Side-chain substitutions in a minibinder designed against ThiO

The target is the thiamine biosynthesis oxidoreductase ThiO from Actinomycetes.

Target sequence: MSSLSDVDAHTVVIANGIDAPALWPGLPIRPVKGEVLRLRWRPGCMPLPQRVIRARVRGRQVYLVPRSDGVVVGATQYEHGRDTAPVVSGVRDLLDDACTVLPALGEYELAECEAGLRPMTPDNLPLVQRLDSRTLVAAGHGRSGFLLAPWTAEQIVSELVSVGAAS

Starting minibinder sequence: EKHIMDLEKYGAGYEAESNGIVLRFLKGARLRIRVKENDERFIIPLKSDAKVVLEDNIIVIAYDDGNIRVIEMWVEGDEIWVEIEDYN

Predicted structure:
């Protein structure tokens, strides 16, 4: 689906995340890139942390999440368009900060570097509203998408009932 | 938060000073900080001779070269929170 003009439905709900502005220009939904690292424990390394550790290291935020075989380190937060490449400066900063908090992680294996895009709005809440007589938007859930889905569904139903009554 | 950390010393010298308990560690010592509430351990190798002061949930590492690292640690729910600042 590359254009709303290709849709002949009575009512259209735009719910395609960071792609929503392509269907309706001016929607305040932007991609936010986050890089994470997966560090794998190796025989001879100090034990994994038992708890999630959230840190701020000289102003940068980092979290360390234990997994069965290692630690997930994250996350950078950039507004660099739609690029999903993990970049050296982000990986360097995450490693520096993680090793400042837990120096023993320096002996772990750097197993993966990943980046993903999250849809964000200016107020960090989903955008659920009527755009015109036949078009609704429900996007921009960011990191909270799965937690906010029931609320979003209720808002969409409310708007659809209103449209049905008017028409 | 009350004292959530115990400072443990590895193979280093230490001394007490007149303005309270100040632990002096030699280069190469490894500070072992234990979070009391969940027995989580943080090991900090010292890059040079340092005075270490523990007050409540704050650790001050004052290296003899003039660098100072301040570490604040606390627990919220099931997570450990850490703030680290460096000063010259």
């Amino acid at each position: 689906m590359s254009s709303l003009s290709d849709v002949d439905a009575h009512t259209v709900v735009i719910a395609n995340g960071i792609d929503a502005p392509a269907l309706w220009p001016g929607l305040p939904i932007r991609p936010v890139k986050g890089e994470v690292l997966r560090l794998r424990w190796r025989p001879g390394c100090m034990p994994l942390p038992q708890r999630v550790i959230r840190a701020r290291v000289r102003g940068r935020q980092v979290y360390l999440v234990p997994r069965s075989d290692g630690v997930v380190v994250g996350a950078t937060q950039y507004e660099h368009g739609r690029d999903t490449a993990p970049v050296v400066s982000g990986v360097r900063d995450l490693l520096d900060d993680a090793c400042t908090v837990l120096p023993a992680l320096g002996e772990y294996e750097l197993a993966e570097c990943e980046a993903g895009l999250r849809p964000m709005t200016p107020d960090n809440l989903p955008l659920v509203q009527r755009l015109d007589s036949r078009t609704l938007v429900a996007a921009g859930h960011g990191r909270s998408g799965f937690l906010l889905a029931p609320w979003t569904a209720e808002q969409i139903v409310s708007e659809l009932v209103s449209v049905g009554a008017a028409s | 938060e009350k004292h959530i950390m115990d400072l443990e010393k590895y193979g280093a010298g230490y001394e007490a000073e007149s303005n309270g308990i100040v632990l002096r560690f030699l280069k190469g010592a490894r500070l072992r900080i234990r979070v009391k509430e969940n027995d989580e351990r943080f090991i900090i190798p010292l890059k040079s001779d340092a005075k270490v002061v523990l007050e409540d949930n704050i650790i001050v590492i004052a290296y003899d070269d003039g660098n100072i690292r301040v570490i604040e640690m606390w627990v919220e729910g099931d997570e450990i929170w850490v703030e680290i600042e460096d000063y010259n």

All structures and binding changes described here come from a computational model, and none has been observed in an experiment.

The first round combines E79→D and D86→G, and the variant is expected to be a much weaker binder than the starting design. Both positions lie in the binder's ninth strand, which pairs backbone to backbone with a target strand. E79 rests against target V52 and R54 and forms a salt bridge with R54, while D86 touches and pairs its charge with target R58. Aspartate shortens the reach of one acid and glycine removes the other. The variant cannot be placed reliably on the target, and either substitution could be responsible.

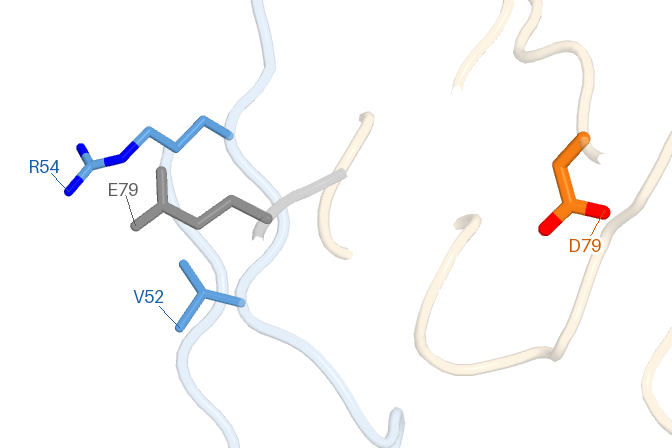
E79→D near target V52 and R54, with the variant laid onto the earlier design's pose, the old side chain in gray, the new one in orange and target residues in blue. The close-ups each come from a single predicted structure, whose polar contacts are dashed; a bond that most other predictions lack is treated as absent in the text.

Round 2 makes G11→E in a binder loop, and the predicted effect is positive. Neither residue keeps in contact with the target, so the interface offers no direct explanation. Glutamate might restrain the loop, or its charge might suit an arginine-rich target surface from a distance. This variant becomes the running best.

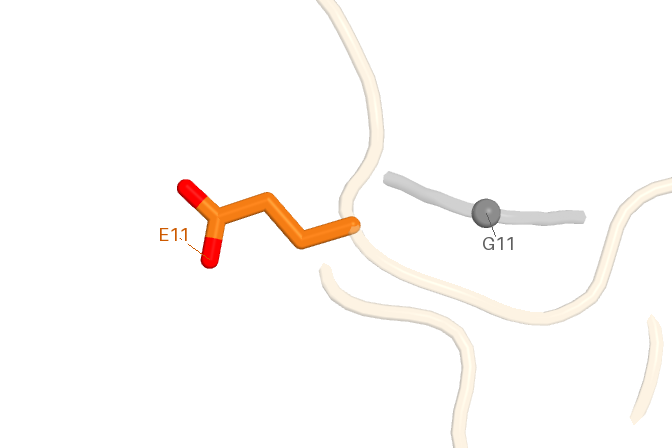
G11→E, with the old binder laid onto the new pose and no target residue close enough to draw.

In round 3, I68→T leaves predicted binding about the same. The position is in the binder's eighth strand and has no consistent contact with the target before or after. A smaller, more polar side chain appears to be tolerated here, but it is not carried forward.

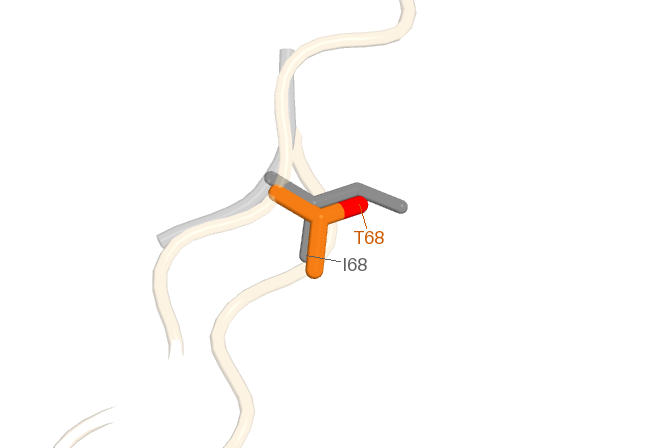
I68→T, with no target residue close enough to draw.

Round 4 pairs I84→W with E85→Y, giving a far poorer predicted binder. Both are in the binder's pairing strand. I84 makes backbone hydrogen bonds with target R56 and R58, and its side chain sits against V57 and the helix residues T100 and V101. E85 only grazes target R58 and G59. With the two aromatics, the model finds no dependable binding mode. Tryptophan may be too large for the space that isoleucine fills, although its effect cannot be separated from that of the tyrosine.

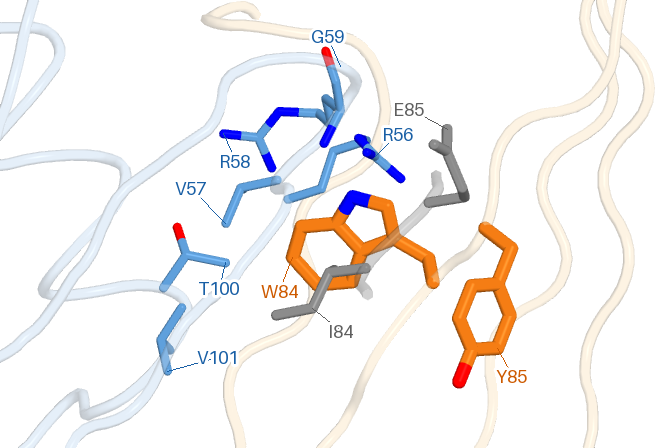
I84→W and E85→Y, with the variant laid onto the earlier design's pose, near target R56, V57, R58, G59, T100 and V101.

Round 5 introduces R69→K and W81→F, and the predicted effect is strongly negative. In the binder's eighth strand, lysine keeps a positive charge close to target R58, just as arginine did. In the pairing strand, phenylalanine lies against target R54 as tryptophan did, and binder E83 gains a contact with R56. These contacts do not account for the loss. A smaller ring might cover the arginine less well, but neither substitution is tested alone.

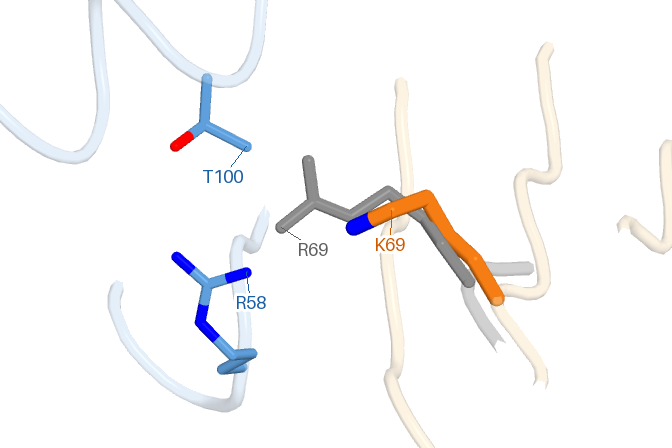
R69→K, shown with target R58 and T100.

With E79→F, round 6 yields what is expected to be a weaker binder. Phenylalanine at this pairing-strand position still touches target V52 and R54, but it cannot form the glutamate's salt bridge to R54. Since the packing partners are retained, the charge pair probably matters. The shorter aspartate of round 1 does not settle whether any acid would serve, because it came with a second substitution.

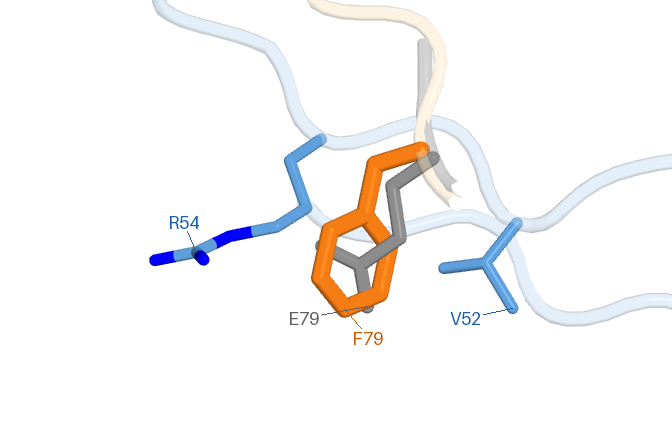
E79→F beside target V52 and R54.

Round 7 brings together D78→L and I80→F, and the result is a much poorer predicted binder. In the running best, D78, in the loop before the pairing strand, forms a salt bridge with target R51. I80 leans on the same arginine while its backbone hydrogen-bonds to target V52 and R54. The variant has no well-defined position on the target. Leucine removes a charge pair and phenylalanine may crowd the paired strands, but their shares are unknown.

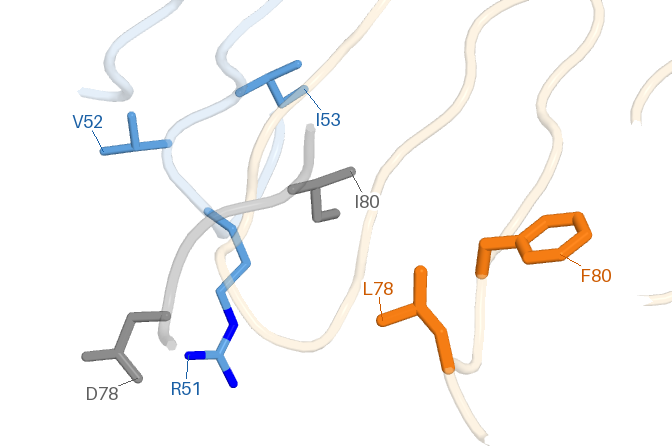
I80→F and D78→L near target R51, V52 and I53, with the variant laid onto the earlier design's pose.

Round 8 tries I80→V, and the predicted effect is neutral. Valine preserves the backbone hydrogen bonds to target V52 and R54, though the contact with R51 disappears, as does that of binder I84 with target V57. Both side chains are beta-branched and suit a strand, which suggests that maintaining the pairing matters more here than the extra carbon. The running best keeps I80.

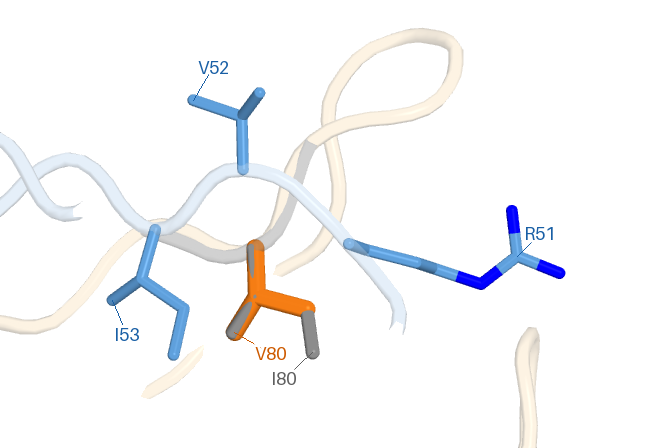
I80→V, shown with target R51, V52 and I53.

After P45→F in round 9, the design is expected to be a far weaker binder. P45, in the binder's fifth strand, sits against P103 of the target helix, and the phenylalanine variant cannot be docked with any certainty. Proline offers a compact nonpolar surface and restricts the backbone, so a large aromatic could both obstruct the fit and loosen the local shape.

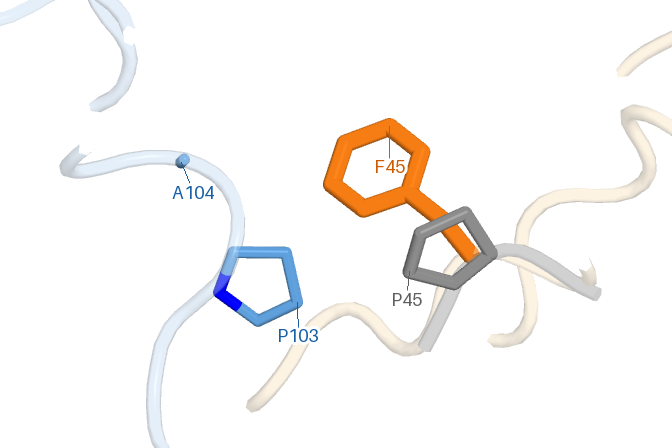
P45→F beside target P103 and A104.

Round 10 combines N38→S with I80→V, and predicted binding is essentially unchanged. Serine, in a binder loop, retains the asparagine's contact with target R51 and adds a backbone hydrogen bond to it. V80 again maintains the strand pairing, and this time also touches R51. As valine alone was neutral, the new hydrogen bond seems to add little. Neither substitution is kept.

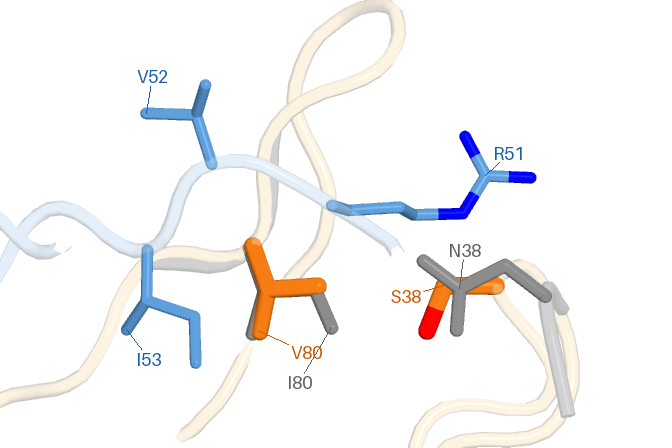
I80→V and N38→S, shown with target R51, V52 and I53.

In round 11, F42→W has a negative predicted effect. From the binder's fifth strand, F42 reaches a hydrophobic patch formed by target I53, in the strand, and L102, by the helix. Tryptophan touches both and adds V101, but binder E40 loses its hydrogen bond to the backbone of target R51. The larger ring may displace the neighbouring part of the binder, offsetting any benefit from its wider contact.

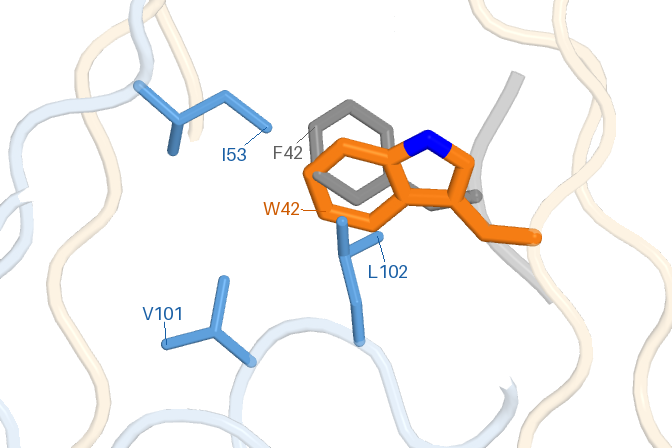
F42→W among target I53, V101 and L102.

Round 12 makes I43→V and V82→D, and the variant is expected to be a much weaker binder. Binder I43, in the fifth strand, only brushes target M46 and P103. V82 is central to the pairing strand, with backbone hydrogen bonds to target R54 and R56 and its side chain against A55. No convincing complex is obtained for the variant. Aspartate is the likelier cause, since it favors strands poorly and puts a charge against a nonpolar surface, but this round does not isolate it.

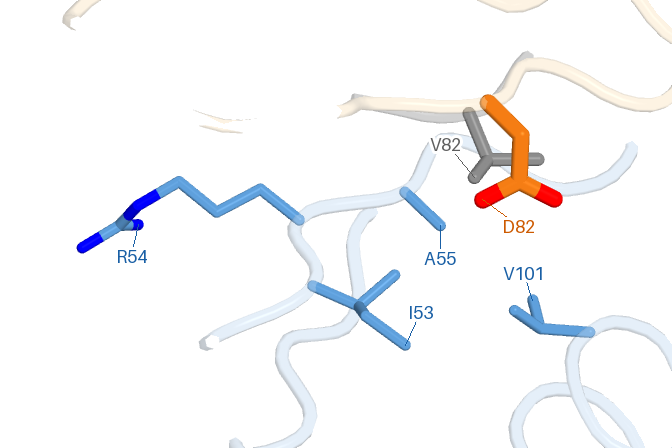
V82→D near target I53, R54, A55 and V101, with the variant laid onto the earlier design's pose.

F42→I, in round 13, makes a far poorer predicted binder. Isoleucine still meets target L102 but no longer reaches I53. Binder I80 now touches I53 and binder I43 settles against target M46, without making up the difference. Taken with the tryptophan result, this suggests that hydrophobicity alone is insufficient at position 42, and that phenylalanine has the size and shape to span the patch.

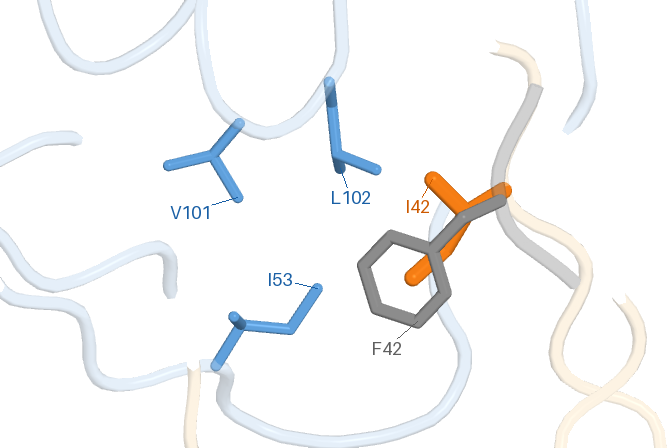
F42→I among target I53, V101 and L102.

Round 14 introduces N38→L and I44→L, and the design is expected to be a stronger binder. Binder L38 lies against target R51 as asparagine did, perhaps complementing the aliphatic part of the arginine. In the fifth strand, L44 reaches target P103, whereas I44 made no lasting contact, and binder E83 also gains packing against R56. Added nonpolar contact is a plausible explanation, though neither leucine can be credited alone. Both enter the running best.

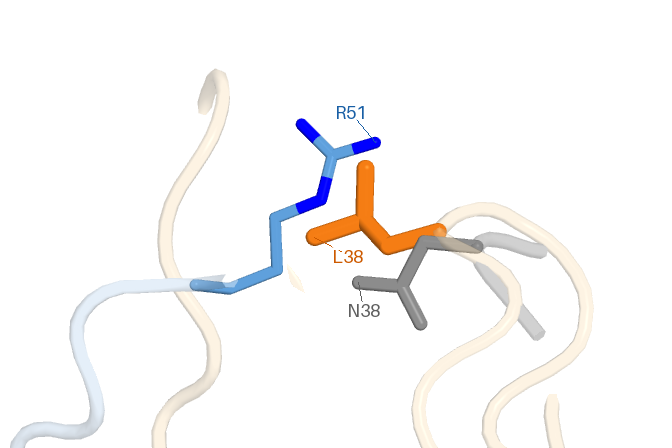
N38→L beside target R51.

Round 15 applies E11→Q and R34→W, with no appreciable predicted effect. These binder positions, in a loop and the fourth strand respectively, stay clear of the target. Elsewhere, binder L38 gains a backbone hydrogen bond to target R51 and F42 gains contact with V101, while D78 loses its salt bridge to R51. The result hints that position 11 need not be charged, although the second substitution clouds that reading. The running best retains E11 and R34.

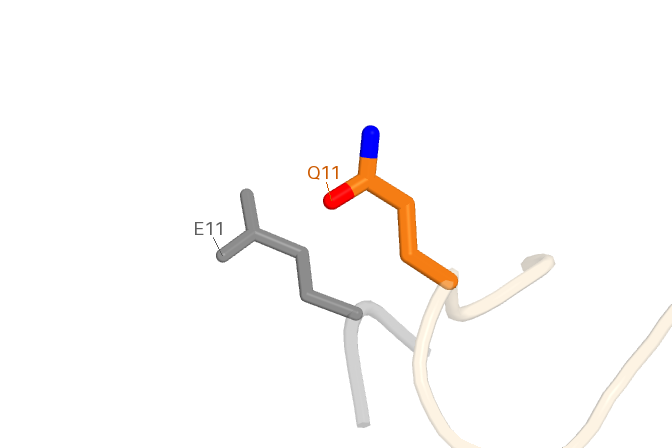
E11→Q, with no target residue close enough to draw.

For F42→P in round 16, the predicted effect is large and negative. Proline gives up the contacts with target I53 and L102, and the disturbance spreads along the binder's fifth strand, where E40 leaves target P49 and P45 leaves P103. Besides removing the aromatic ring, proline lacks a backbone amide hydrogen and probably distorts the strand that carries these side chains.

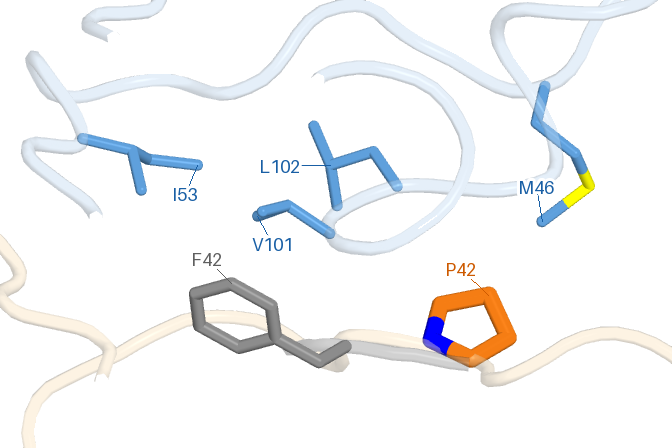
F42→P, shown with target M46, I53, V101 and L102.

Round 17 makes V22→T and produces a better predicted binder. Threonine keeps the branched shape of valine and adds a hydroxyl, at a site in the binder's third strand where neither engages the target. Binder F42 gains contact with target V101, and D78 loses its salt bridge to R51. Both shifts also occurred in the neutral round 15, so they do not explain the gain by themselves. T22 joins the running best.

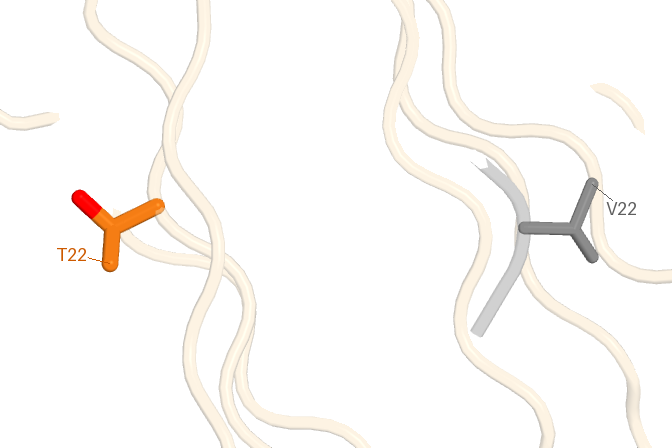
V22→T, with the old binder laid onto the new pose and no target residue close enough to draw.

In round 18, E40→D is expected to make a binder of about the same strength. Like glutamate, aspartate at this fifth-strand position touches target P49, Q50 and R51 and hydrogen-bonds to the backbone of Q50 and R51. It adds a salt bridge to R51, and binder R41 comes against target P47. Either acid seems able to hold this loop, and the running best keeps E40.

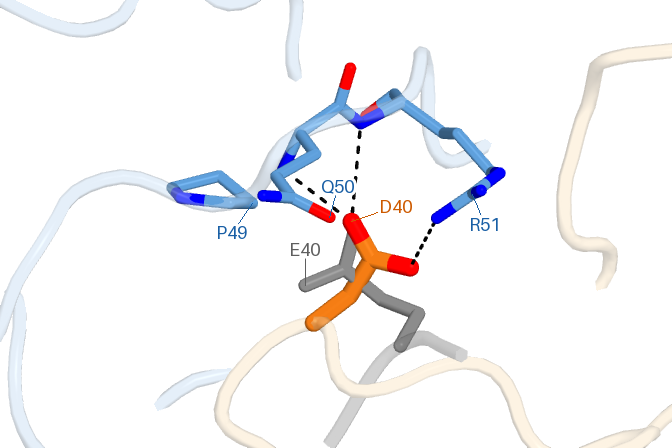
E40→D beside target P49, Q50 and R51.

The best design overall is that of round 17, which carries G11→E, V22→T, N38→L and I44→L. It has a confidently modelled interface and is expected to be a much stronger binder than the starting design.

Final minibinder sequence: EKHIMDLEKYEAGYEAESNGITLRFLKGARLRIRVKELDERFILPLKSDAKVVLEDNIIVIAYDDGNIRVIEMWVEGDEIWVEIEDYN

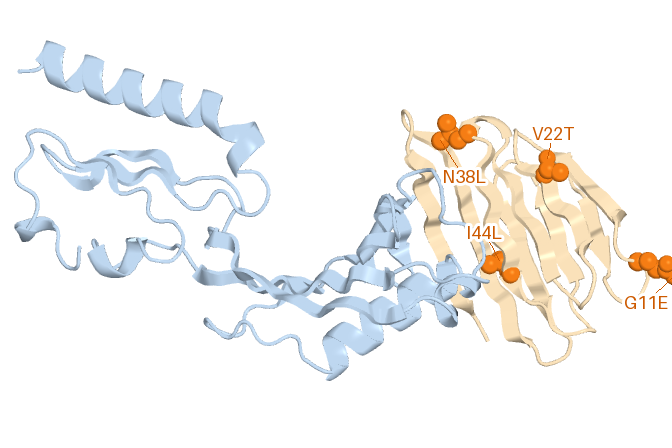
The whole final complex, with the target in pale blue, the binder in pale orange and the side chains that differ from the start as orange spheres.

Against this target, the predictions favor a binder strand that pairs with the backbone from V52 to R58. Binder positions 80, 82 and 84 make those hydrogen bonds and suit beta-branched nonpolar residues: isoleucine or valine at 80, valine against target A55, and isoleucine against V57, T100 and V101. Binder E79, E83 and D86 meet target R54, R56 and R58 with opposite charges, and W81 lies against R54. The direct evidence for needing an acid is clearest at 79, whereas the salt bridge from D78 to target R51 appears dispensable.

Beside the paired strands, the predictions favor phenylalanine at binder position 42, spanning target I53, V101 and L102, and proline at 45 against P103. They also favor the leucines at 38 and 44, taken together, and accept either acid at 40 against the target's P49 to R51 loop. Changes away from the interface, such as E11 and T22, can improve predicted binding for reasons the contacts do not reveal.

The predictions argue against tryptophan, isoleucine or proline at 42, and against phenylalanine at 45 or 79. With less certainty, because the substitutions came in pairs, they also discourage aromatics at 80 or 84, a charge at 82, the loss of D86, and lysine at 69 together with phenylalanine at 81.